# Interface edits in a minibinder against a Suillus ricin B lectin domain-containing protein

Target sequence: MSDRLPKDGHSCKIRNVFYNTQHADLERGSSAVGTPITGHTDDGSSEGGDNRTFMVSYTGGAEDLVTIINLKSKTYASADTLGMKLEGNGSPVVYQLIESQLSQGEFIIRKQNTNFVWYLDSDWNKTQIRIVSTPAETDKKQYWKFVQQE

Starting binder, 91 residues: GVELSDDPEDRAELEAQLARMTPTARAVALRLVEVYQKHEDDPDVDKILNAEYLILVAEYGLTDQDKLQVAAFMSEYVIRAERRARERARQ

Co-folded model of the target and the binder:
Amino acid sequence: MSDRLPKDGHSCKIRNVFYNTQHADLERGSSAVGTPITGHTDDGSSEGGDNRTFMVSYTGGAEDLVTIINLKSKTYASADTLGMKLEGNGSPVVYQLIESQLSQGEFIIRKQNTNFVWYLDSDWNKTQIRIVSTPAETDKKQYWKFVQQE
Amino acid sequence: GVELSDDPEDRAELEAQLARMTPTARAVALRLVEVYQKHEDDPDVDKILNAEYLILVAEYGLTDQDKLQVAAFMSEYVIRAERRARERARQ
Repeated sequence: MSDRLPKDGHSCKIRNVFYNTQHADLERGSSAVGTPITGHTDDGSSEGGDNRTFMVSYTGGAEDLVTIINLKSKTYASADTLGMKLEGNGSPVVYQLIESQLSQGEFIIRKQNTNFVWYLDSDWNKTQIRIVSTPAETDKKQYWKFVQQE
Repeated sequence: GVELSDDPEDRAELEAQLARMTPTARAVALRLVEVYQKHEDDPDVDKILNAEYLILVAEYGLTDQDKLQVAAFMSEYVIRAERRARERARQ
């Protein structure tokens, strides 16, 4: 079995487990501060560096602490000012990746030193990903797969 | 007062959460709920909330604990409010 943690410095797509057609998507690949990161279907297009391509970088502290950057915009997958919604901006957020003990390869993406996690509310395209207080462990809307790009 | 929800179960859960917050975090959270309700139909409601939040952080001198409590409450409040709004729109 290969290591299921995303590889440092490699590109990936970040797919929601519950809404498994939906991937994290930076709207229009824009580098503008406040650009929503939403759930969106993946059409397989590589045009323009694909809004859905991210890179995970390990911070060098613990093995599960990362920052996440969109490769098209070169901005971070970060939180808005209030800390409720996922957006692209220049302010890194350190996340802890927590693998599910019940389903290997499925991860909670938790803001370091908090109980806030990435969460997708629906499978409608452009549904902005939220940063919410950790829901029940069985709520699969908080789990994500890092899909290695070929 | 500010009505937290028209759903009794959501209202009870949100009220319980408010009761566990510091008085300062609670006051700020309720102010933000008022701002959200006033601008609920505004496509820029998130920007309005973030701008008001910065003012309130400075005005109330929010601690790190306060900020975490406010963020947690507002996250729960907004997700429930948006779900109820979508249900109403389906009718």

The target is a ricin B lectin domain-containing protein from Suillus, possibly a single domain of it, and the site consists mostly of loops and strands. Binder helix 3 lies against the target loop carrying Asp80, Thr81, Leu82, Met84 and Lys85. Binder helix 4 touches the same loop and extends across target Phe116, Tyr119, Asp121 and Arg130, so the site mixes hydrophobic patches with charges of both signs.

Nothing here has been tested in the laboratory, and all structures and effects on binding are computed. Each design applies script-chosen edits to the best binder so far, called the incumbent.

## The Lys85 salt bridge and the Phe116 patch of the target

Design 1, D46I/M74K/E76D, is expected to be a much weaker binder than the start. The model cannot place it reliably, so only the old contacts offer clues. Isoleucine cannot keep the salt bridge from binder Asp46 to target Lys85, and lysine puts a charge where binder Met74 rests on hydrophobic target Leu82. Either could be costly, whereas binder Glu76 only grazes target Ser133.

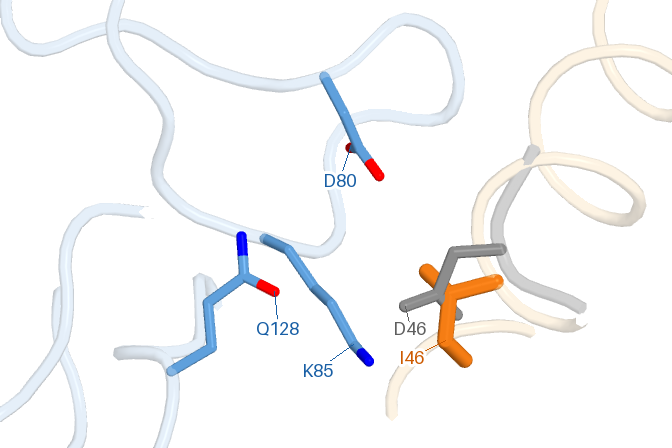
D46I is overlaid on the earlier pose, with the old side chain gray, the new one orange, and target Asp80, Lys85 and Gln128 blue. Throughout, dashed lines are the polar contacts of just the one model drawn; the discussion ignores those that don't recur across predictions.

Design 2 carries L68Q/R84A and is far superior by the score, becoming the incumbent. On helix 4, Leu68 packs against target Thr114, while Gln68 only brushes target Asn113, Thr114 and Phe116. Binder position 84 has no lasting contact before or after. Glutamine may suit this partly polar edge, but the contacts do not explain so large a gain, and neither edit is tested alone.

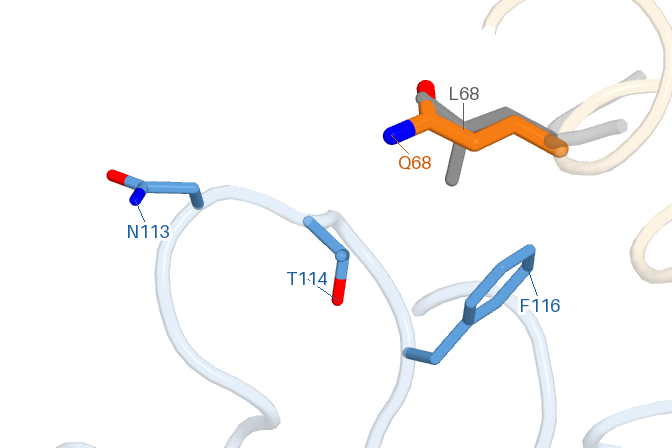
L68Q is shown with target Asn113, Thr114 and Phe116.

## Helices 3 and 4 around target Leu82

With Y53F/A71K, design 3 is strongly disfavored by the calculation and has no dependable binding mode. Phenylalanine keeps the ring that binder Tyr53 lays against target Thr81 and Leu82, losing only the hydroxyl. Binder Ala71 lightly touches target Leu82, Met84 and Phe116, a nonpolar setting that probably accommodates a long, charged lysine poorly.

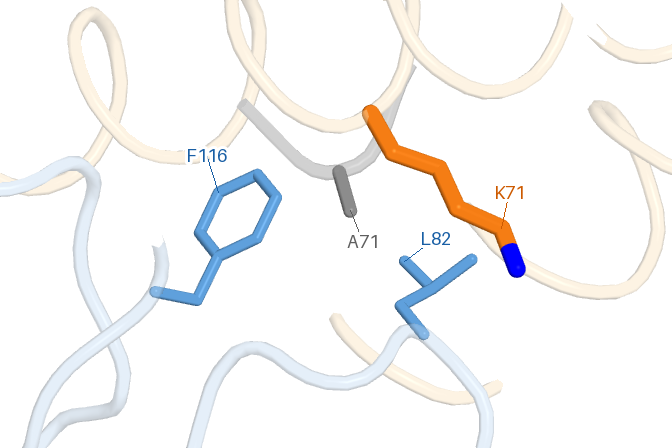
A71K appears beside target Leu82 and Phe116.

Design 4, A71G/Y77F/I79L, is predicted to destabilize the complex greatly. In the incumbent, Ala71 makes marginal contact, Tyr77 makes none that persists, and Ile79 rests on target Tyr119 and Asp121. All three edits are chemically modest, although glycine can loosen a helix. With the variant's placement uncertain, the cause remains unresolved.

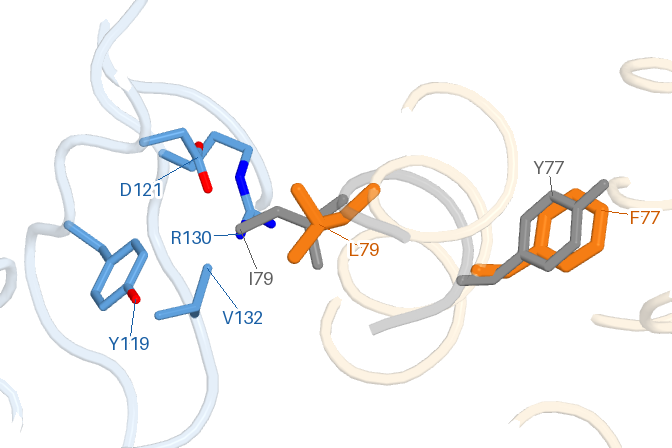
I79L and Y77F are drawn with target Tyr119, Asp121, Arg130 and Val132.

Y53L/E82D makes design 5 far inferior by the score, and no trustworthy pose emerges. Leucine removes the aromatic surface that binder Tyr53 offers target Thr81 and Leu82. Aspartate retains the charge of binder Glu82 but is one methylene shorter, and may fail to reach its salt-bridge partners, target Lys85 and Arg130.

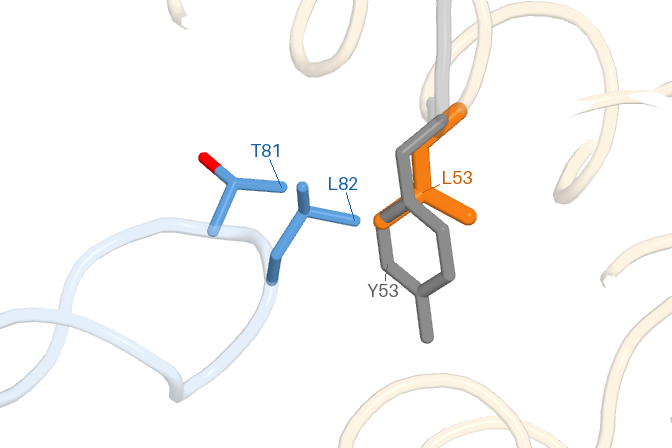
Y53L is shown near target Thr81 and Leu82.

## The target's strands and neighboring loop

Design 6 introduces A72R/E76Q/E82M and is expected to bind much more weakly. Its position on the target is unsettled. Arginine adds bulk and charge where binder Ala72 meets target Phe116, while neutral methionine cannot replace the salt bridges of binder Glu82. Both are plausible liabilities, and the edit at binder Glu76 affects only a faint contact.

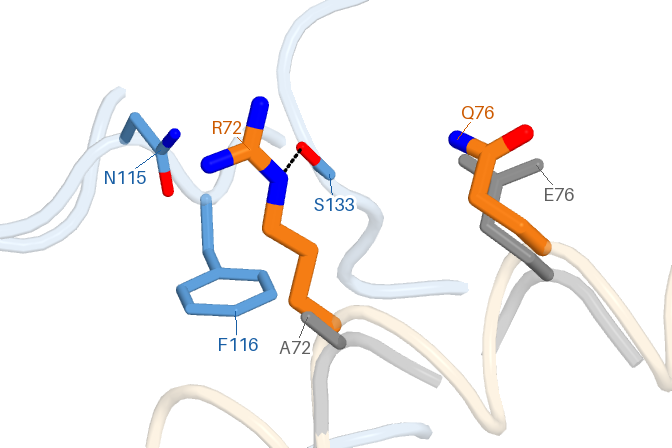
A72R and E76Q appear with target Asn115, Phe116 and Ser133.

Design 7, L49Y/A72I, is heavily disfavored by the calculation, which finds no convincing arrangement for it. Binder Leu49 already contacts target Leu82, and binder Ala72 already meets target Phe116. Both replacements are larger, suggesting that added hydrophobic surface does not help where there may be no room for it.

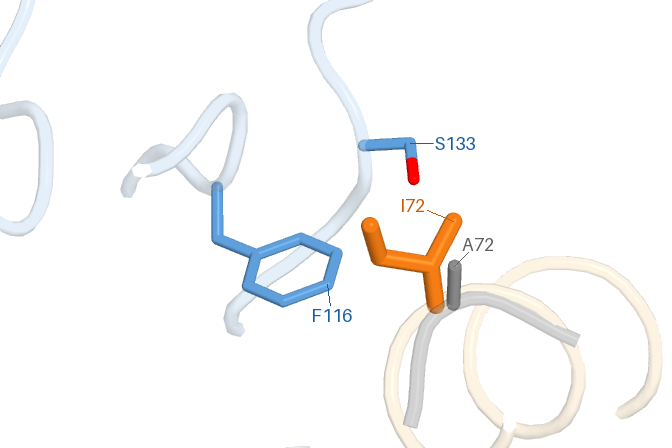
A72I is overlaid on the earlier pose near target Phe116 and Ser133.

In design 8, D46S/E76R/E82R is predicted to destabilize the complex severely. The edits remove both binder acids that pair with target Lys85, and binder Arg82 would face like charges on target Lys85 and Arg130. Repulsion is a reasonable inference, though there is no reliable structure to confirm it.

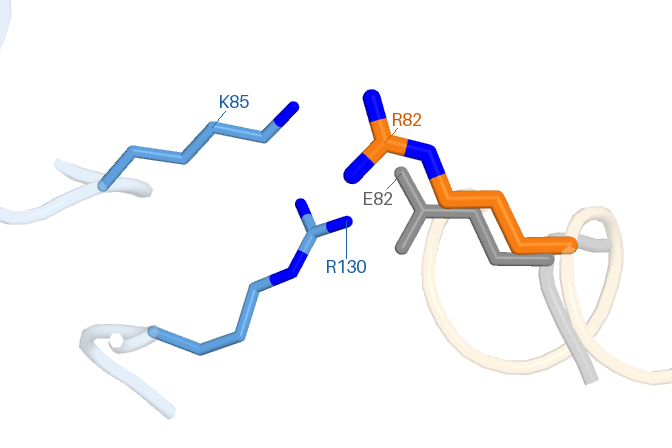
E82R is laid onto the earlier pose beside target Lys85 and Arg130.

Design 9 combines N50Y/A71Y and proves far inferior by the score, with no well-defined complex. Binder Asn50 hydrogen bonds to target Asp80 and the backbone of target Leu82. Tyrosine is unlikely to reproduce the geometry of that compact amide, and a second ring at binder position 71 may crowd the interface.

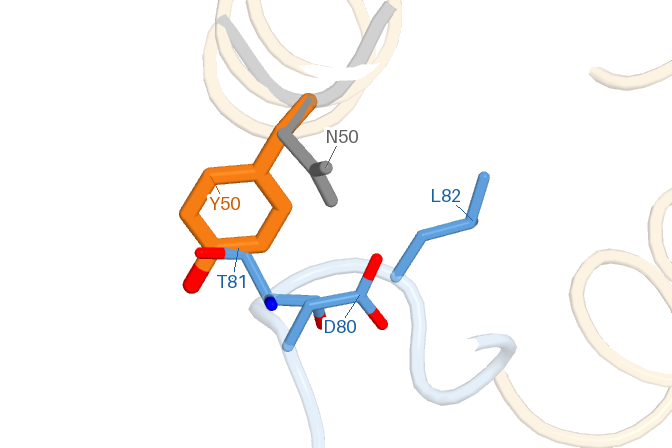
N50Y is overlaid on the earlier pose with target Asp80, Thr81 and Leu82.

A71L/S75Y/R83T is expected to make design 10 a much weaker binder, and the model cannot settle its placement. In the incumbent, Ser75 hydrogen bonds to the backbone of target Ile131, a close approach that probably leaves little space for tyrosine. Binder Arg83 hydrogen bonds to target Tyr119 and pairs with target Asp121, and threonine lacks both its reach and its charge. Leucine also enlarges binder position 71.

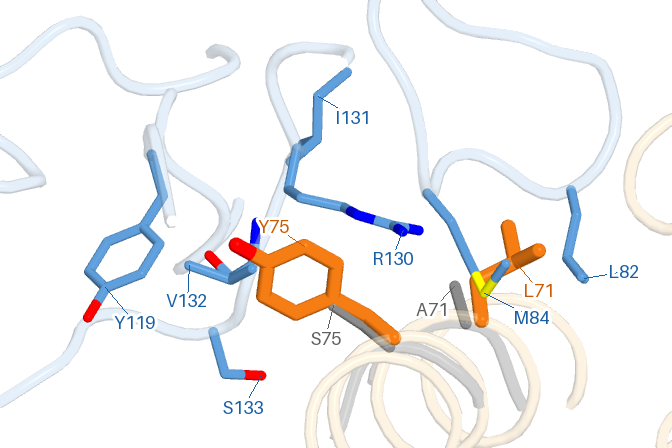
S75Y and A71L are laid onto the earlier pose among target residues including Leu82, Met84, Arg130 and Ile131.

Design 11, D46E/L49H/V78A, is strongly disfavored by the calculation and gives no credible pose. Glutamate lengthens the acid paired with target Lys85, histidine brings polarity against target Leu82, and alanine trims the side chain covering target Met84. Poorer hydrophobic packing may be responsible, but the effects cannot be separated.

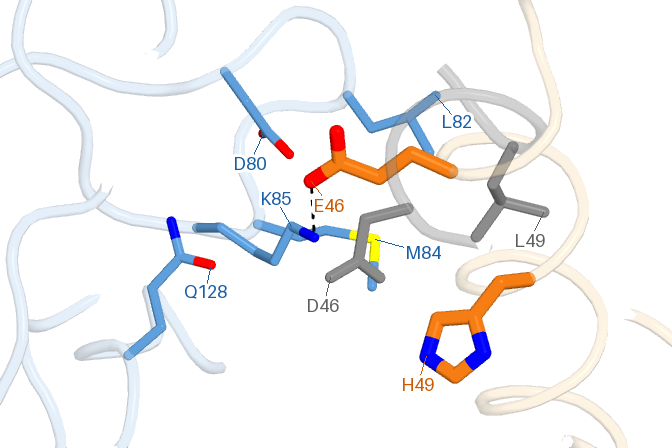
D46E and L49H are shown with target Asp80, Leu82, Met84, Lys85 and Gln128.

## The region of target Tyr119, Asp121 and Arg130

Design 12 carries E76V/R83H and is far inferior to the incumbent by the score. Neither new side chain keeps a steady contact. Binder Glu76 had only grazed target Ser133, but replacing binder Arg83 forfeits the hydrogen bond to target Tyr119 and the salt bridge to target Asp121. Binder Ile79 also loses its contact with that aspartate. The shorter, mostly neutral histidine is therefore the likelier cause.

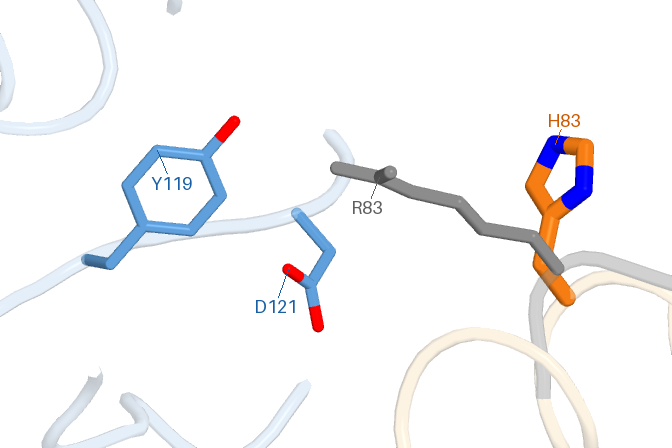
R83H appears with target Tyr119 and Asp121.

Design 13, R20Q/K67Q/I79L, is predicted to stabilize the complex and replaces design 2 as the incumbent. Where binder Ile79 touched target Tyr119 and Asp121, Leu79 lies against target Asp121 and Arg130. Binder Arg86 gains contacts with target Ser122 and Trp124. Leucine's different branching may seat the helix better, although the two glutamine edits, which make no steady contact, could act by reducing positive charge. I79L also occurs in design 4, so the accompanying edits evidently matter.

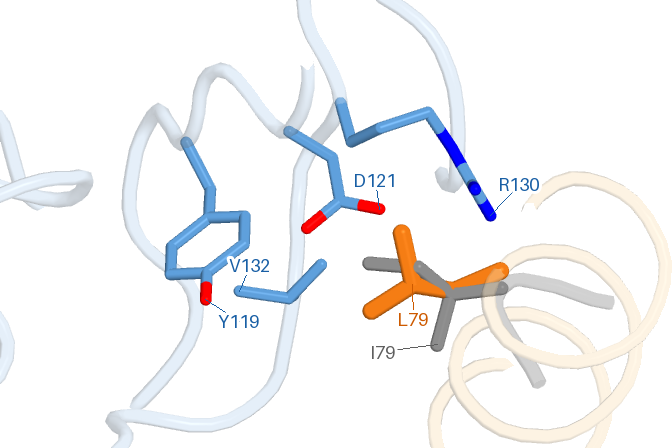
I79L is drawn with target Tyr119, Asp121, Arg130 and Val132.

With N50A/A72S/L79V, design 14 is expected to be a weaker binder. Binder Ala50 still touches target Thr81 but loses the hydrogen bonds to target Asp80 and Leu82, and binder Val79 reaches target Arg130 but not Asp121. Binder Ser72 stays on target Phe116 and adds a hydrogen bond to target Ser133, while binder Ser75 switches its bond from target Ile131 to Arg130. The new bonds apparently do not repay the losses, which include binder Val78 leaving target Met84.

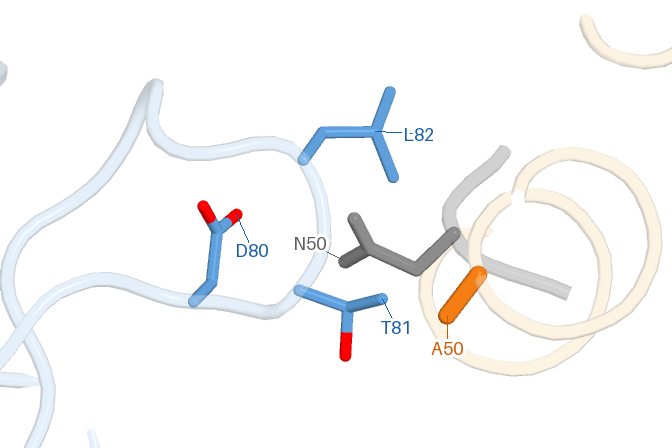
N50A is shown beside target Asp80, Thr81 and Leu82.

Design 15, L32I/R83A, is predicted to destabilize the complex markedly. The helix 2 edit gives up only a glancing contact with target Leu82, whereas binder Ala83 abandons target Tyr119 and Asp121. Binder Ser75, Leu79 and Glu82 also lose their links to target Ile131, Asp121 and Lys85, respectively. Together with designs 10 and 12, this suggests that Arg83 anchors helix 4 despite the nearby positive charge of target Lys141.

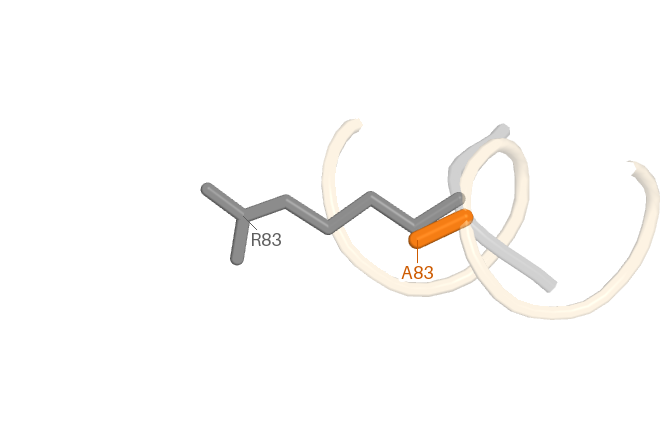
R83A is shown with the old binder laid onto the new pose, where no target residue is close enough to draw.

Q20R/L54E/L79I leaves design 16 inferior by the score. Two of these edits undo changes from design 13. Binder Glu54 still contacts target Thr81, and binder Ile79 retains target Asp121 and Arg130. Elsewhere, binder Glu82 loses its salt bridge to target Arg130, and binder Ser75 again trades target Ile131 for Arg130. A small shift in seating may explain the decline, but it cannot be assigned to one edit.

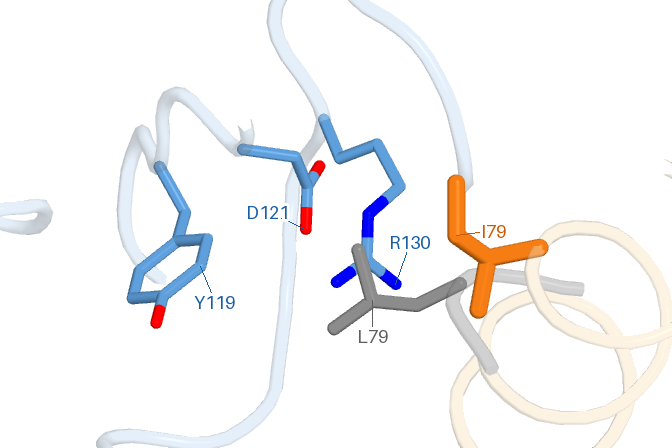
L79I appears with target Tyr119, Asp121 and Arg130.

## The N-terminal part of helix 4

Design 17 introduces D64E/A71G and is favored by the calculation, becoming the incumbent. Binder position 64 has no steady contact with either side chain. Binder Ala71 brushed target Leu82 and Phe116, and Gly71 brushes target Leu82 and Met84. Binder Asn50 gains a hydrogen bond to the backbone of target Thr81, and binder Ser75 now meets target Met84. Removing a methyl group may allow a closer fit, but A71G is not isolated here and also occurs in the disfavored design 4.

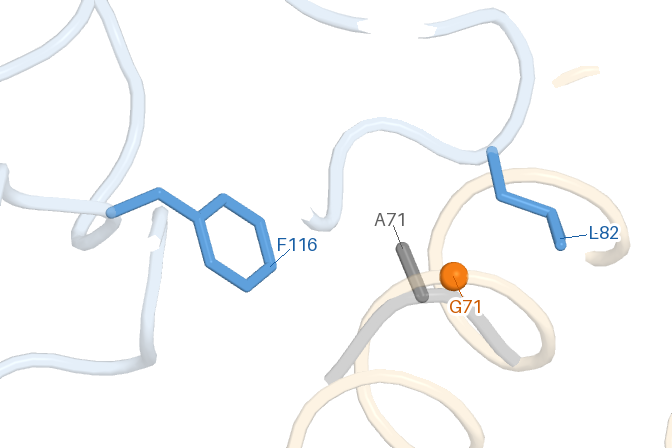
A71G is shown near target Leu82 and Phe116.

## The whole interface

Design 17 is the best overall, far superior to the start by the score, and its interface is predicted with confidence. It carries R20Q/D64E/K67Q/L68Q/A71G/I79L/R84A.

Final binder: GVELSDDPEDRAELEAQLAQMTPTARAVALRLVEVYQKHEDDPDVDKILNAEYLILVAEYGLTEQDQQQVGAFMSEYVLRAERAARERARQ

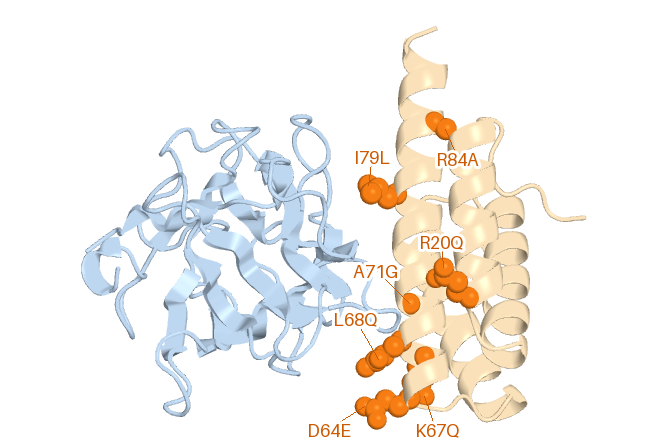
The final complex shows the target in pale blue and the binder in pale orange, with side chains changed from the start as orange spheres.

The predictions favor a binder that matches the target's charges, with Asp46 and Glu82 facing target Lys85, Glu82 also reaching target Arg130, and Arg83 engaging target Tyr119 and Asp121 with support from binder Arg86. They favor compact hydrogen-bonding groups at binder Asn50 and Ser75, which reach the target backbone. Hydrophobic binder residues Leu49, Tyr53, Met74 and Val78 cover target Leu82 and Met84, while binder Leu54 rests on target Thr81 and binder Leu79 on target Asp121 and Arg130.

The favored designs keep binder positions 71 and 72 small and have glutamine at 68. Changes to avoid are bulk at binder positions 71, 72 and 75, polar groups replacing the hydrophobic cover of target Leu82, loss of the binder's Asn50 amide, and shortening, neutralizing or reversing its salt-bridge residues. Because every design combines edits, these preferences are inferences from the overall pattern.